A binder for this site on the VCBS repeat-containing protein from Acidobacteriota bacterium has to cover β-strands rich in aromatic and aliphatic side chains while accommodating the acidic residues among and beside them. Burying the former is generally rewarding, whereas taking water away from the latter has a cost.

Target sequence: MSNDVTRILRKHFREKFPTVSNCTNPDENVAKPWPYLDEDIKIVKAYSSKTAWSVARVQLEEYRCDGPSDDAFVDQWFVSSPRLEVTFLDAGMWLVDAGDYDNDGRSELVFSIDRYNRGGYELFYGDFEKRVTFVFHYH

Starting minibinder, 63 residues: MSELELFKQFLEAVVEALPGDKEETRKALKKLYDKFERVYNEGSKDFNDKLSRHLSDQKEVEV

This is the structural model for those sequences.
Amino acid sequence: MSNDVTRILRKHFREKFPTVSNCTNPDENVAKPWPYLDEDIKIVKAYSSKTAWSVARVQLEEYRCDGPSDDAFVDQWFVSSPRLEVTFLDAGMWLVDAGDYDNDGRSELVFSIDRYNRGGYELFYGDFEKRVTFVFHYH
Amino acid sequence: MSELELFKQFLEAVVEALPGDKEETRKALKKLYDKFERVYNEGSKDFNDKLSRHLSDQKEVEV
Repeated sequence: MSNDVTRILRKHFREKFPTVSNCTNPDENVAKPWPYLDEDIKIVKAYSSKTAWSVARVQLEEYRCDGPSDDAFVDQWFVSSPRLEVTFLDAGMWLVDAGDYDNDGRSELVFSIDRYNRGGYELFYGDFEKRVTFVFHYH
Repeated sequence: MSELELFKQFLEAVVEALPGDKEETRKALKKLYDKFERVYNEGSKDFNDKLSRHLSDQKEVEV
């Protein structure tokens, strides 16, 4: 993944999560504001389309408190255009397939949703600006 | 309702939504359904994790 794409993804991630909490003292389980570094932001390129769109998952990895984490520690999925425009897709999901299913020259992305009390599937299309969503709530 | 049936209903909604060729969409999504069914029939209870790894390992491409 290019240095320019990485820089822009980190910028968007920090705009979404300007403050996060974590447990830095191993003897305490009290979440406190934690000033994370660029190196703490994990970026994994998952897919590239034939028209040069890049799809990445972005997250902080090491939540050290017991209990539910800040959302920044959940997979954040972004897409970057060939012009380096970054758009947030969704979070808490796994990329299960990608390709041009309807043969219109544009790629689609299929995700499996895995969140607390929610499951389902999501497909992004129309240069990832549109989606089909099947979501269930467990109660 | 089984996870397999839920995925099938999702793919049917996708066919209705995508603006391109409906027959090409159905053919491509049948291939995806067959891969999903294979993972489902392998009997894993950590289904979402295995499905993502299995399919993503086959689809990750560097451009």

All structures and outcomes here were computed by a prediction model, and none was measured at the bench. Each design was built on the incumbent, the best design up to that point, and compared with it.

## Design 1: position 7

Phenylalanine 7 to lysine replaced a ring in the binder's first helix that lay against the target's Tyr121. Predicted binding was greatly reduced. Lysine still reached Tyr121, but probably substituted poorly for a broad nonpolar face and brought a charge that was costly to shelter.

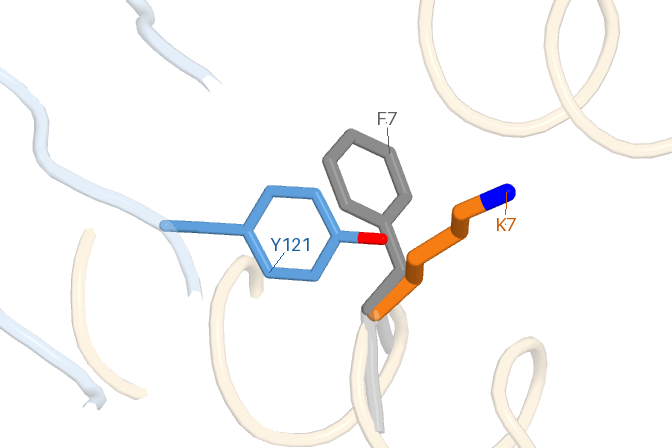
Phenylalanine 7 to lysine beside target Tyr121, with the old side chain gray, the new one orange and target residues blue. Only one of the repeated predictions is pictured each time, with dashes for its possible hydrogen bonds; the text counts only contacts that most of the models share.

## Design 2: position 58

Glutamine 58 to methionine changed a residue in the binder's short strand that had no consistent target contact. This was predicted to improve binding, and the design became the incumbent. Methionine settled against the target's Tyr47, Ser48, Trp53, Val55, Ala98 and Leu109, a largely hydrophobic pocket that presumably suited a flexible thioether better than a polar amide.

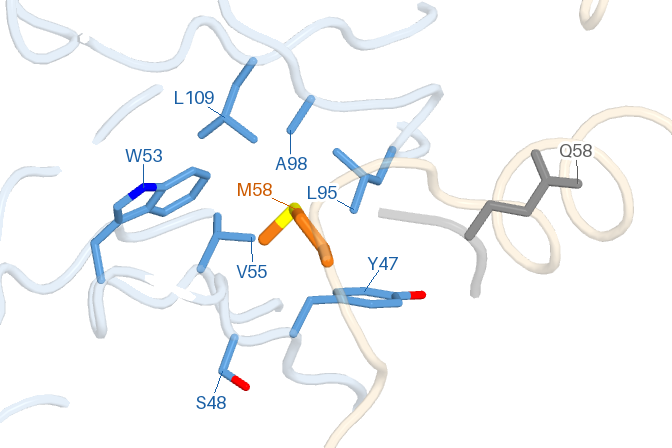
Glutamine 58 to methionine near target Tyr47, Trp53, Val55 and Leu109, with the old binder overlaid on the new pose.

## Design 3: position 58

Methionine 58 to phenylalanine swapped the occupant of that pocket for a ring. Predicted binding was essentially unchanged, so methionine stayed. Phenylalanine kept the same neighbors and added the target's Ser49, suggesting that hydrophobic filling mattered more than exact shape.

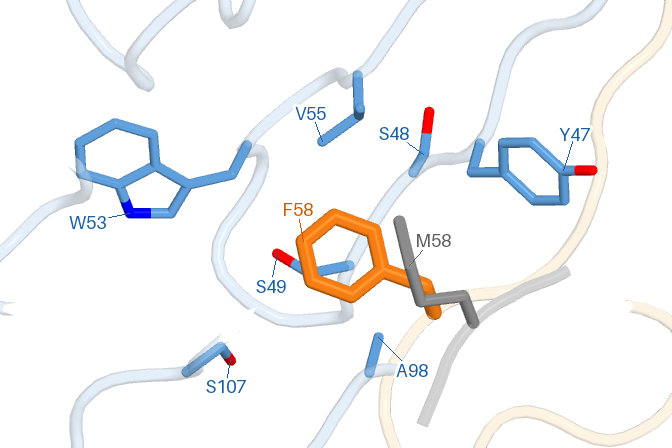
Methionine 58 to phenylalanine among target Tyr47, Ser49, Trp53 and Val55.

## Design 4: positions 60 and 61

Glutamate 60 to proline came with valine 61 to isoleucine. The glutamate had touched the target's Tyr47 and formed a salt bridge with Lys45, while the valine touched Ala46 and Ser48 and hydrogen-bonded to Ala46, backbone to backbone. The pair made no clear difference to predicted binding and was dropped. Proline gave up Lys45, while isoleucine kept the backbone bond and added target Met1 and Tyr47. These effects may have canceled, or each may have been small.

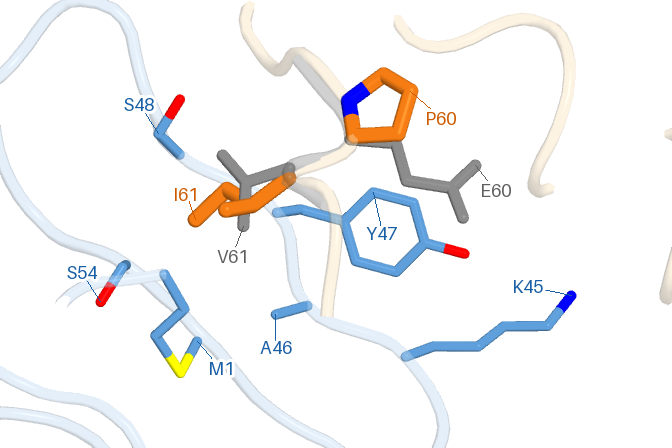
Glutamate 60 to proline and valine 61 to isoleucine near target Met1, Lys45, Ala46 and Tyr47.

## Design 5: position 7

Phenylalanine 7 to tyrosine added a hydroxyl to the ring facing the target's Tyr121. The result was a poorer predicted binder. The ring contact survived, but the hydroxyl gained no hydrogen bond to the target. Together with the lysine result, this suggested a spot that disfavored polar groups.

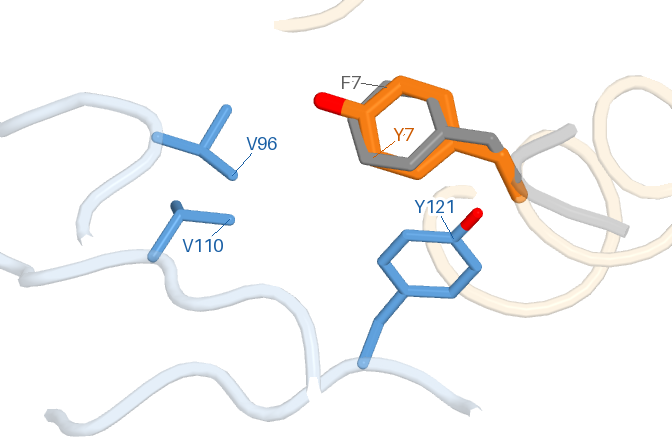
Phenylalanine 7 to tyrosine near target Val96, Val110 and Tyr121.

## Design 6: positions 25 and 52

Threonine 25 to valine was combined with serine 52 to alanine. The threonine, in the second helix, had only grazed the target's Tyr101, Asp102 and Asn103, and the serine, in the third, was similarly marginal to Tyr47 and Leu95. The combination was computed to be favorable and became the incumbent.

The new side chains were just as peripheral, although binder Leu32 gained contact with target Asp97, and binder Leu51 with target Val96. Removing hydroxyls may have eased burial or steadied the helices, but neither substitution could be credited alone.

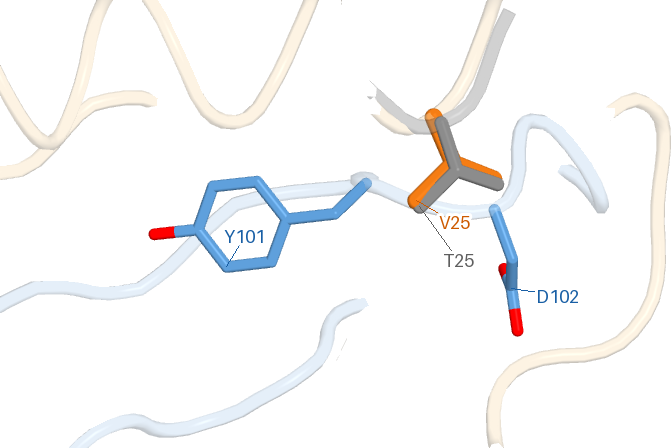
Threonine 25 to valine beside target Tyr101 and Asp102.

## Design 7: positions 10 and 48

Phenylalanine 10 to tryptophan accompanied asparagine 48 to methionine. The phenylalanine had nestled among the target's Val110, Tyr121, Glu122, Leu123, Val132 and Phe134, and the asparagine lay against Trp94. Together they were expected to hurt binding. Tryptophan lost target Val132, while methionine kept Trp94 and added Ser112. The larger ring may have fitted badly, though methionine could equally have been responsible.

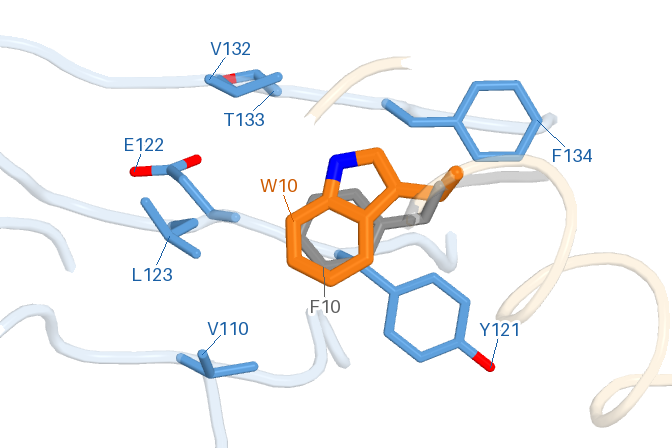
Phenylalanine 10 to tryptophan among target Val110, Tyr121, Leu123, Val132 and Phe134.

## Design 8: positions 13 and 36

Alanine 13 to glutamine was paired with phenylalanine 36 to tyrosine. The alanine had scarcely reached the target's Val132, and the phenylalanine rested on Tyr121. Predicted binding was improved, and both substitutions were carried forward. Glutamine extended to target Phe134, while tyrosine kept the ring contact and added a hydrogen bond to Tyr121. Unlike the hydroxyl tried at binder position 7, this one found a partner, but either substitution could have supplied the gain.

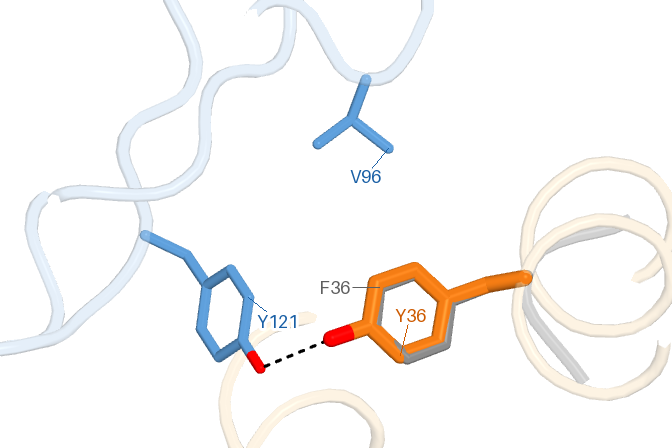
Phenylalanine 36 to tyrosine near target Val96 and Tyr121.

## Design 9: position 52

Alanine 52 to leucine enlarged a residue that only brushed the target's Tyr47 and Leu95. It was predicted to impair binding. Leucine did pack against target Leu95 and Val96, but binder Lys35 lost its contacts with target Val96 and Asp97, and binder Leu55 lost target Leu95. The extra bulk plausibly displaced useful neighbors.

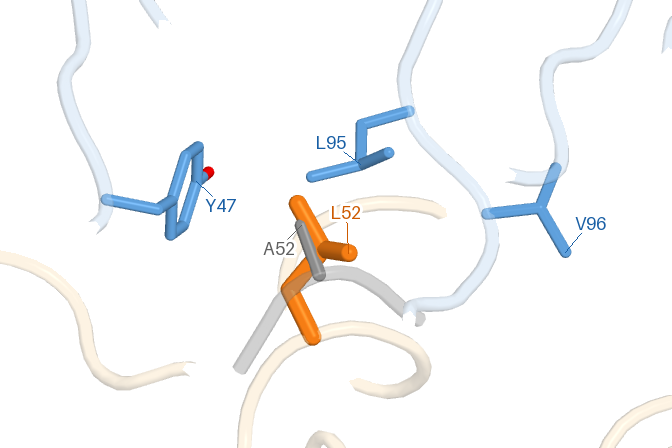
Alanine 52 to leucine near target Tyr47, Leu95 and Val96.

## Design 10: position 51

Leucine 51 to lysine altered a third-helix residue that sat on the target's Val96. The substitution was computed to be unfavorable. Lysine found no lasting target contact, so the likely cost was a hydrophobic contact surrendered for nothing.

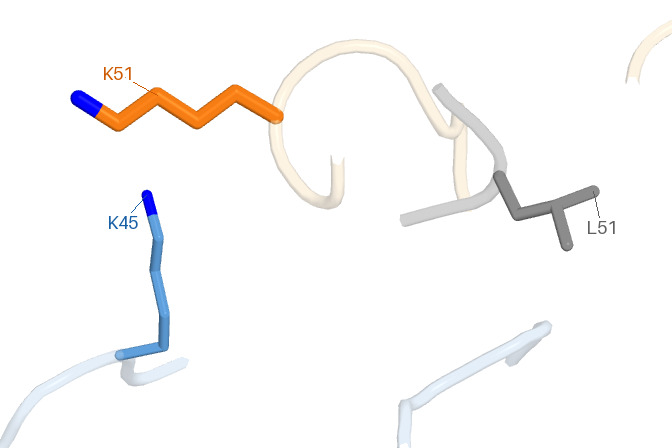
Leucine 51 to lysine with target Lys45, the old binder overlaid on the new pose.

## Design 11: position 6

Leucine 6 to phenylalanine put a ring where the leucine had touched the target's Phe134 and Phe136. Predicted binding stayed about level, and leucine was retained. The ring met the same partners, so this aromatic patch seemed content with either hydrophobic side chain.

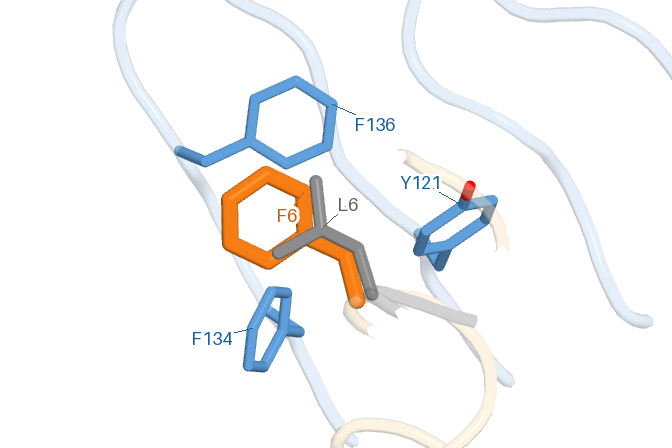
Leucine 6 to phenylalanine near target Phe134 and Phe136.

## Design 12: positions 3 and 28

Glutamate 3 to isoleucine was made alongside alanine 28 to glycine. The glutamate's backbone had hydrogen-bonded to the target's Tyr121, and the alanine touched Tyr101. The pair was expected neither to help nor to hurt, and the incumbent stood. Isoleucine preserved the bond, which needed no particular side chain, while glycine nearly lost touch with Tyr101. Unless the effects offset, neither original side chain contributed much.

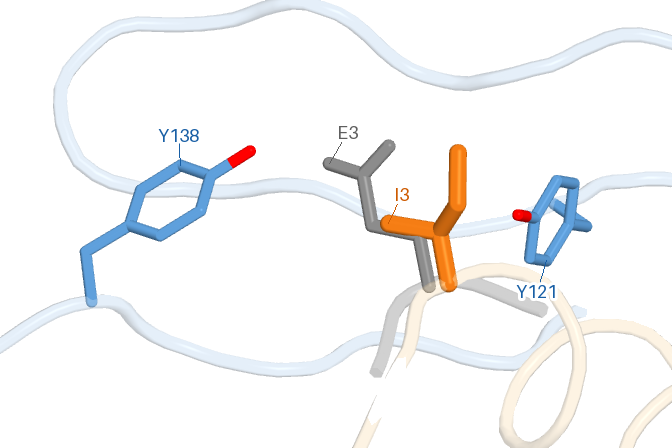
Glutamate 3 to isoleucine near target Tyr121 and Tyr138.

## Design 13: positions 7 and 19

Phenylalanine 7 to aspartate came with proline 19 to aspartate. The ring had rested on the target's Tyr121, and the proline, in a loop, on Asp102 and Tyr125. This was a far poorer predicted binder. Binder Asp7 still touched Tyr121, but binder Asp19 lost Tyr125 and hardly met Asp102. A penalty at position 7 would match the earlier polar replacements, although placing an acid near target Asp102 may have added to it.

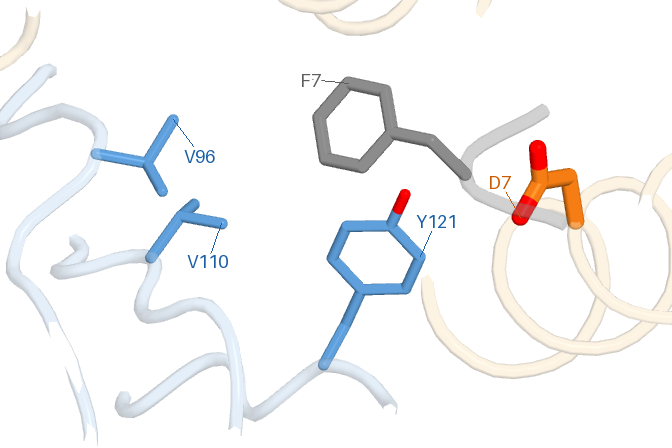
Phenylalanine 7 to aspartate near target Val96, Val110 and Tyr121.

## Design 14: positions 10 and 59

Phenylalanine 10 to valine was coupled with lysine 59 to tyrosine. The phenylalanine had filled the site around the target's Val110, Leu123 and Phe134, and the lysine's backbone paired with that of Ser48. The substitutions were predicted to impair binding severely. Valine retained only target Tyr121 and Phe134. Tyrosine lost the backbone bond and lay against target residues including Tyr47, Val55 and Ala98, the pocket used by binder Met58. An underfilled site and a disturbed strand were both plausible causes.

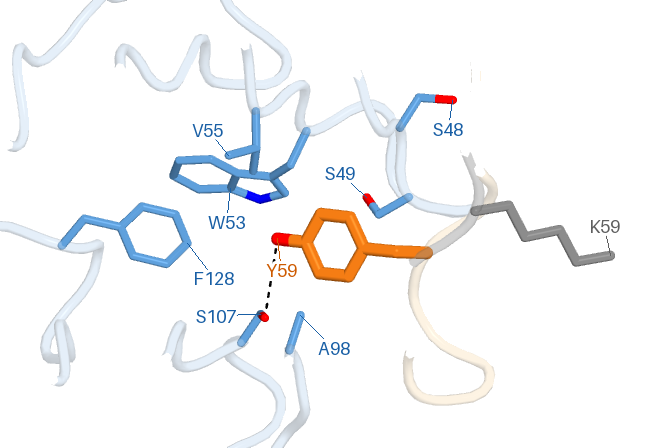
Lysine 59 to tyrosine near target Ser48, Ser49, Val55 and Ala98.

## Design 15: position 57

Aspartate 57 to tyrosine replaced a loop residue that hydrogen-bonded to the target's Ser107 and to the backbones of Ala98 and Gly99. Predicted binding was reduced. Tyrosine kept a bond to Ser107, added packing that included target Ser49 and Trp53, and bonded to the backbone of Lys50. However, the bonds to Ala98 and Gly99 disappeared, as did binder Ser56's backbone bond to target Asp97. The compact polar network was apparently worth more than the added surface.

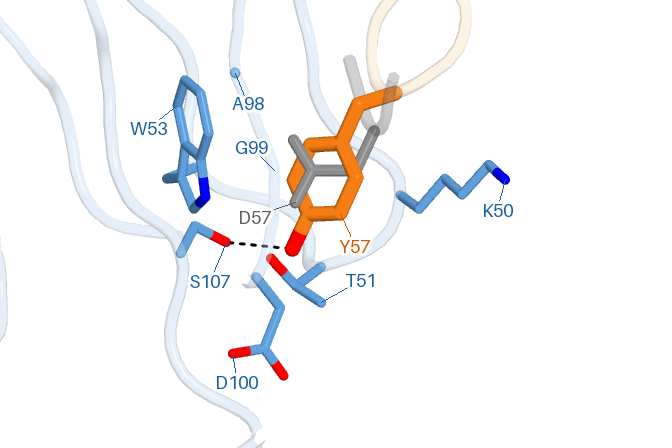
Aspartate 57 to tyrosine near target Lys50, Trp53, Ala98, Gly99 and Ser107.

## Design 16: positions 16 and 28

Glutamate 16 to lysine was joined by alanine 28 to serine. The glutamate had no regular target partner, and the alanine touched the target's Tyr101. The pair was expected to hurt binding. Lysine likewise stayed clear of the target, while serine kept Tyr101 and gained a hydrogen bond to Asn103. Apart from binder Val25 losing target Asp102, the contacts offered little explanation.

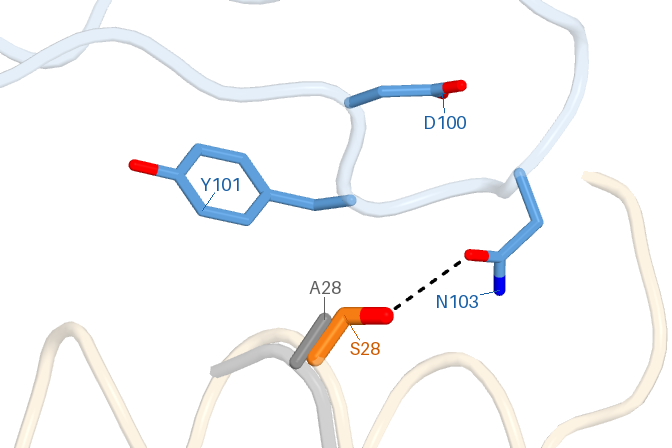
Alanine 28 to serine near target Asp100, Tyr101 and Asn103.

## The resulting binder

Design 8 was the best overall, a far better predicted binder than the start, with a confidently modelled interface. It carried alanine 13 to glutamine, threonine 25 to valine, phenylalanine 36 to tyrosine, serine 52 to alanine and glutamine 58 to methionine.

Final sequence: MSELELFKQFLEQVVEALPGDKEEVRKALKKLYDKYERVYNEGSKDFNDKLARHLSDMKEVEV

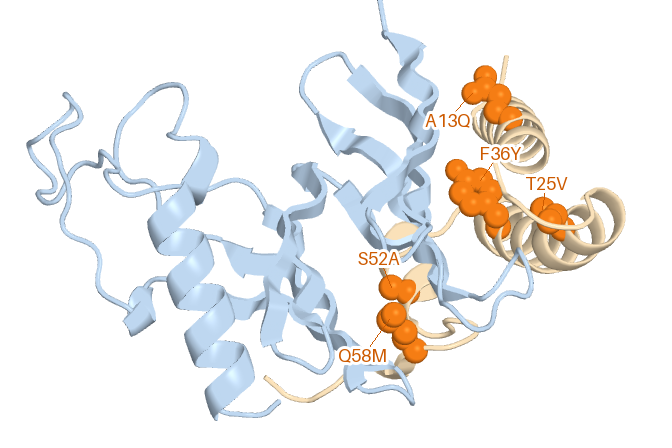
The final complex, with the target pale blue, the binder pale orange and side chains that differ from the start as orange spheres.

The predictions favored hydrophobic anchors on the binder: methionine or phenylalanine at 58 in the pocket around target Tyr47, Val55 and Leu109, phenylalanine at 7 against target Tyr121, and leucine at 51 on target Val96. Binder position 6 accepted leucine or phenylalanine. Phenylalanine also looked preferable at 10, although its replacements were never tested alone.

Among the binder's polar residues, the predictions supported Asp57 with its hydrogen bonds and, as a pair, Gln13 and Tyr36. Val25 and Ala52 were likewise favored only jointly. The predictions argued against polar or charged groups at binder position 7, lysine at 51, and added bulk at 52 or 57, where new contacts came at the expense of existing ones.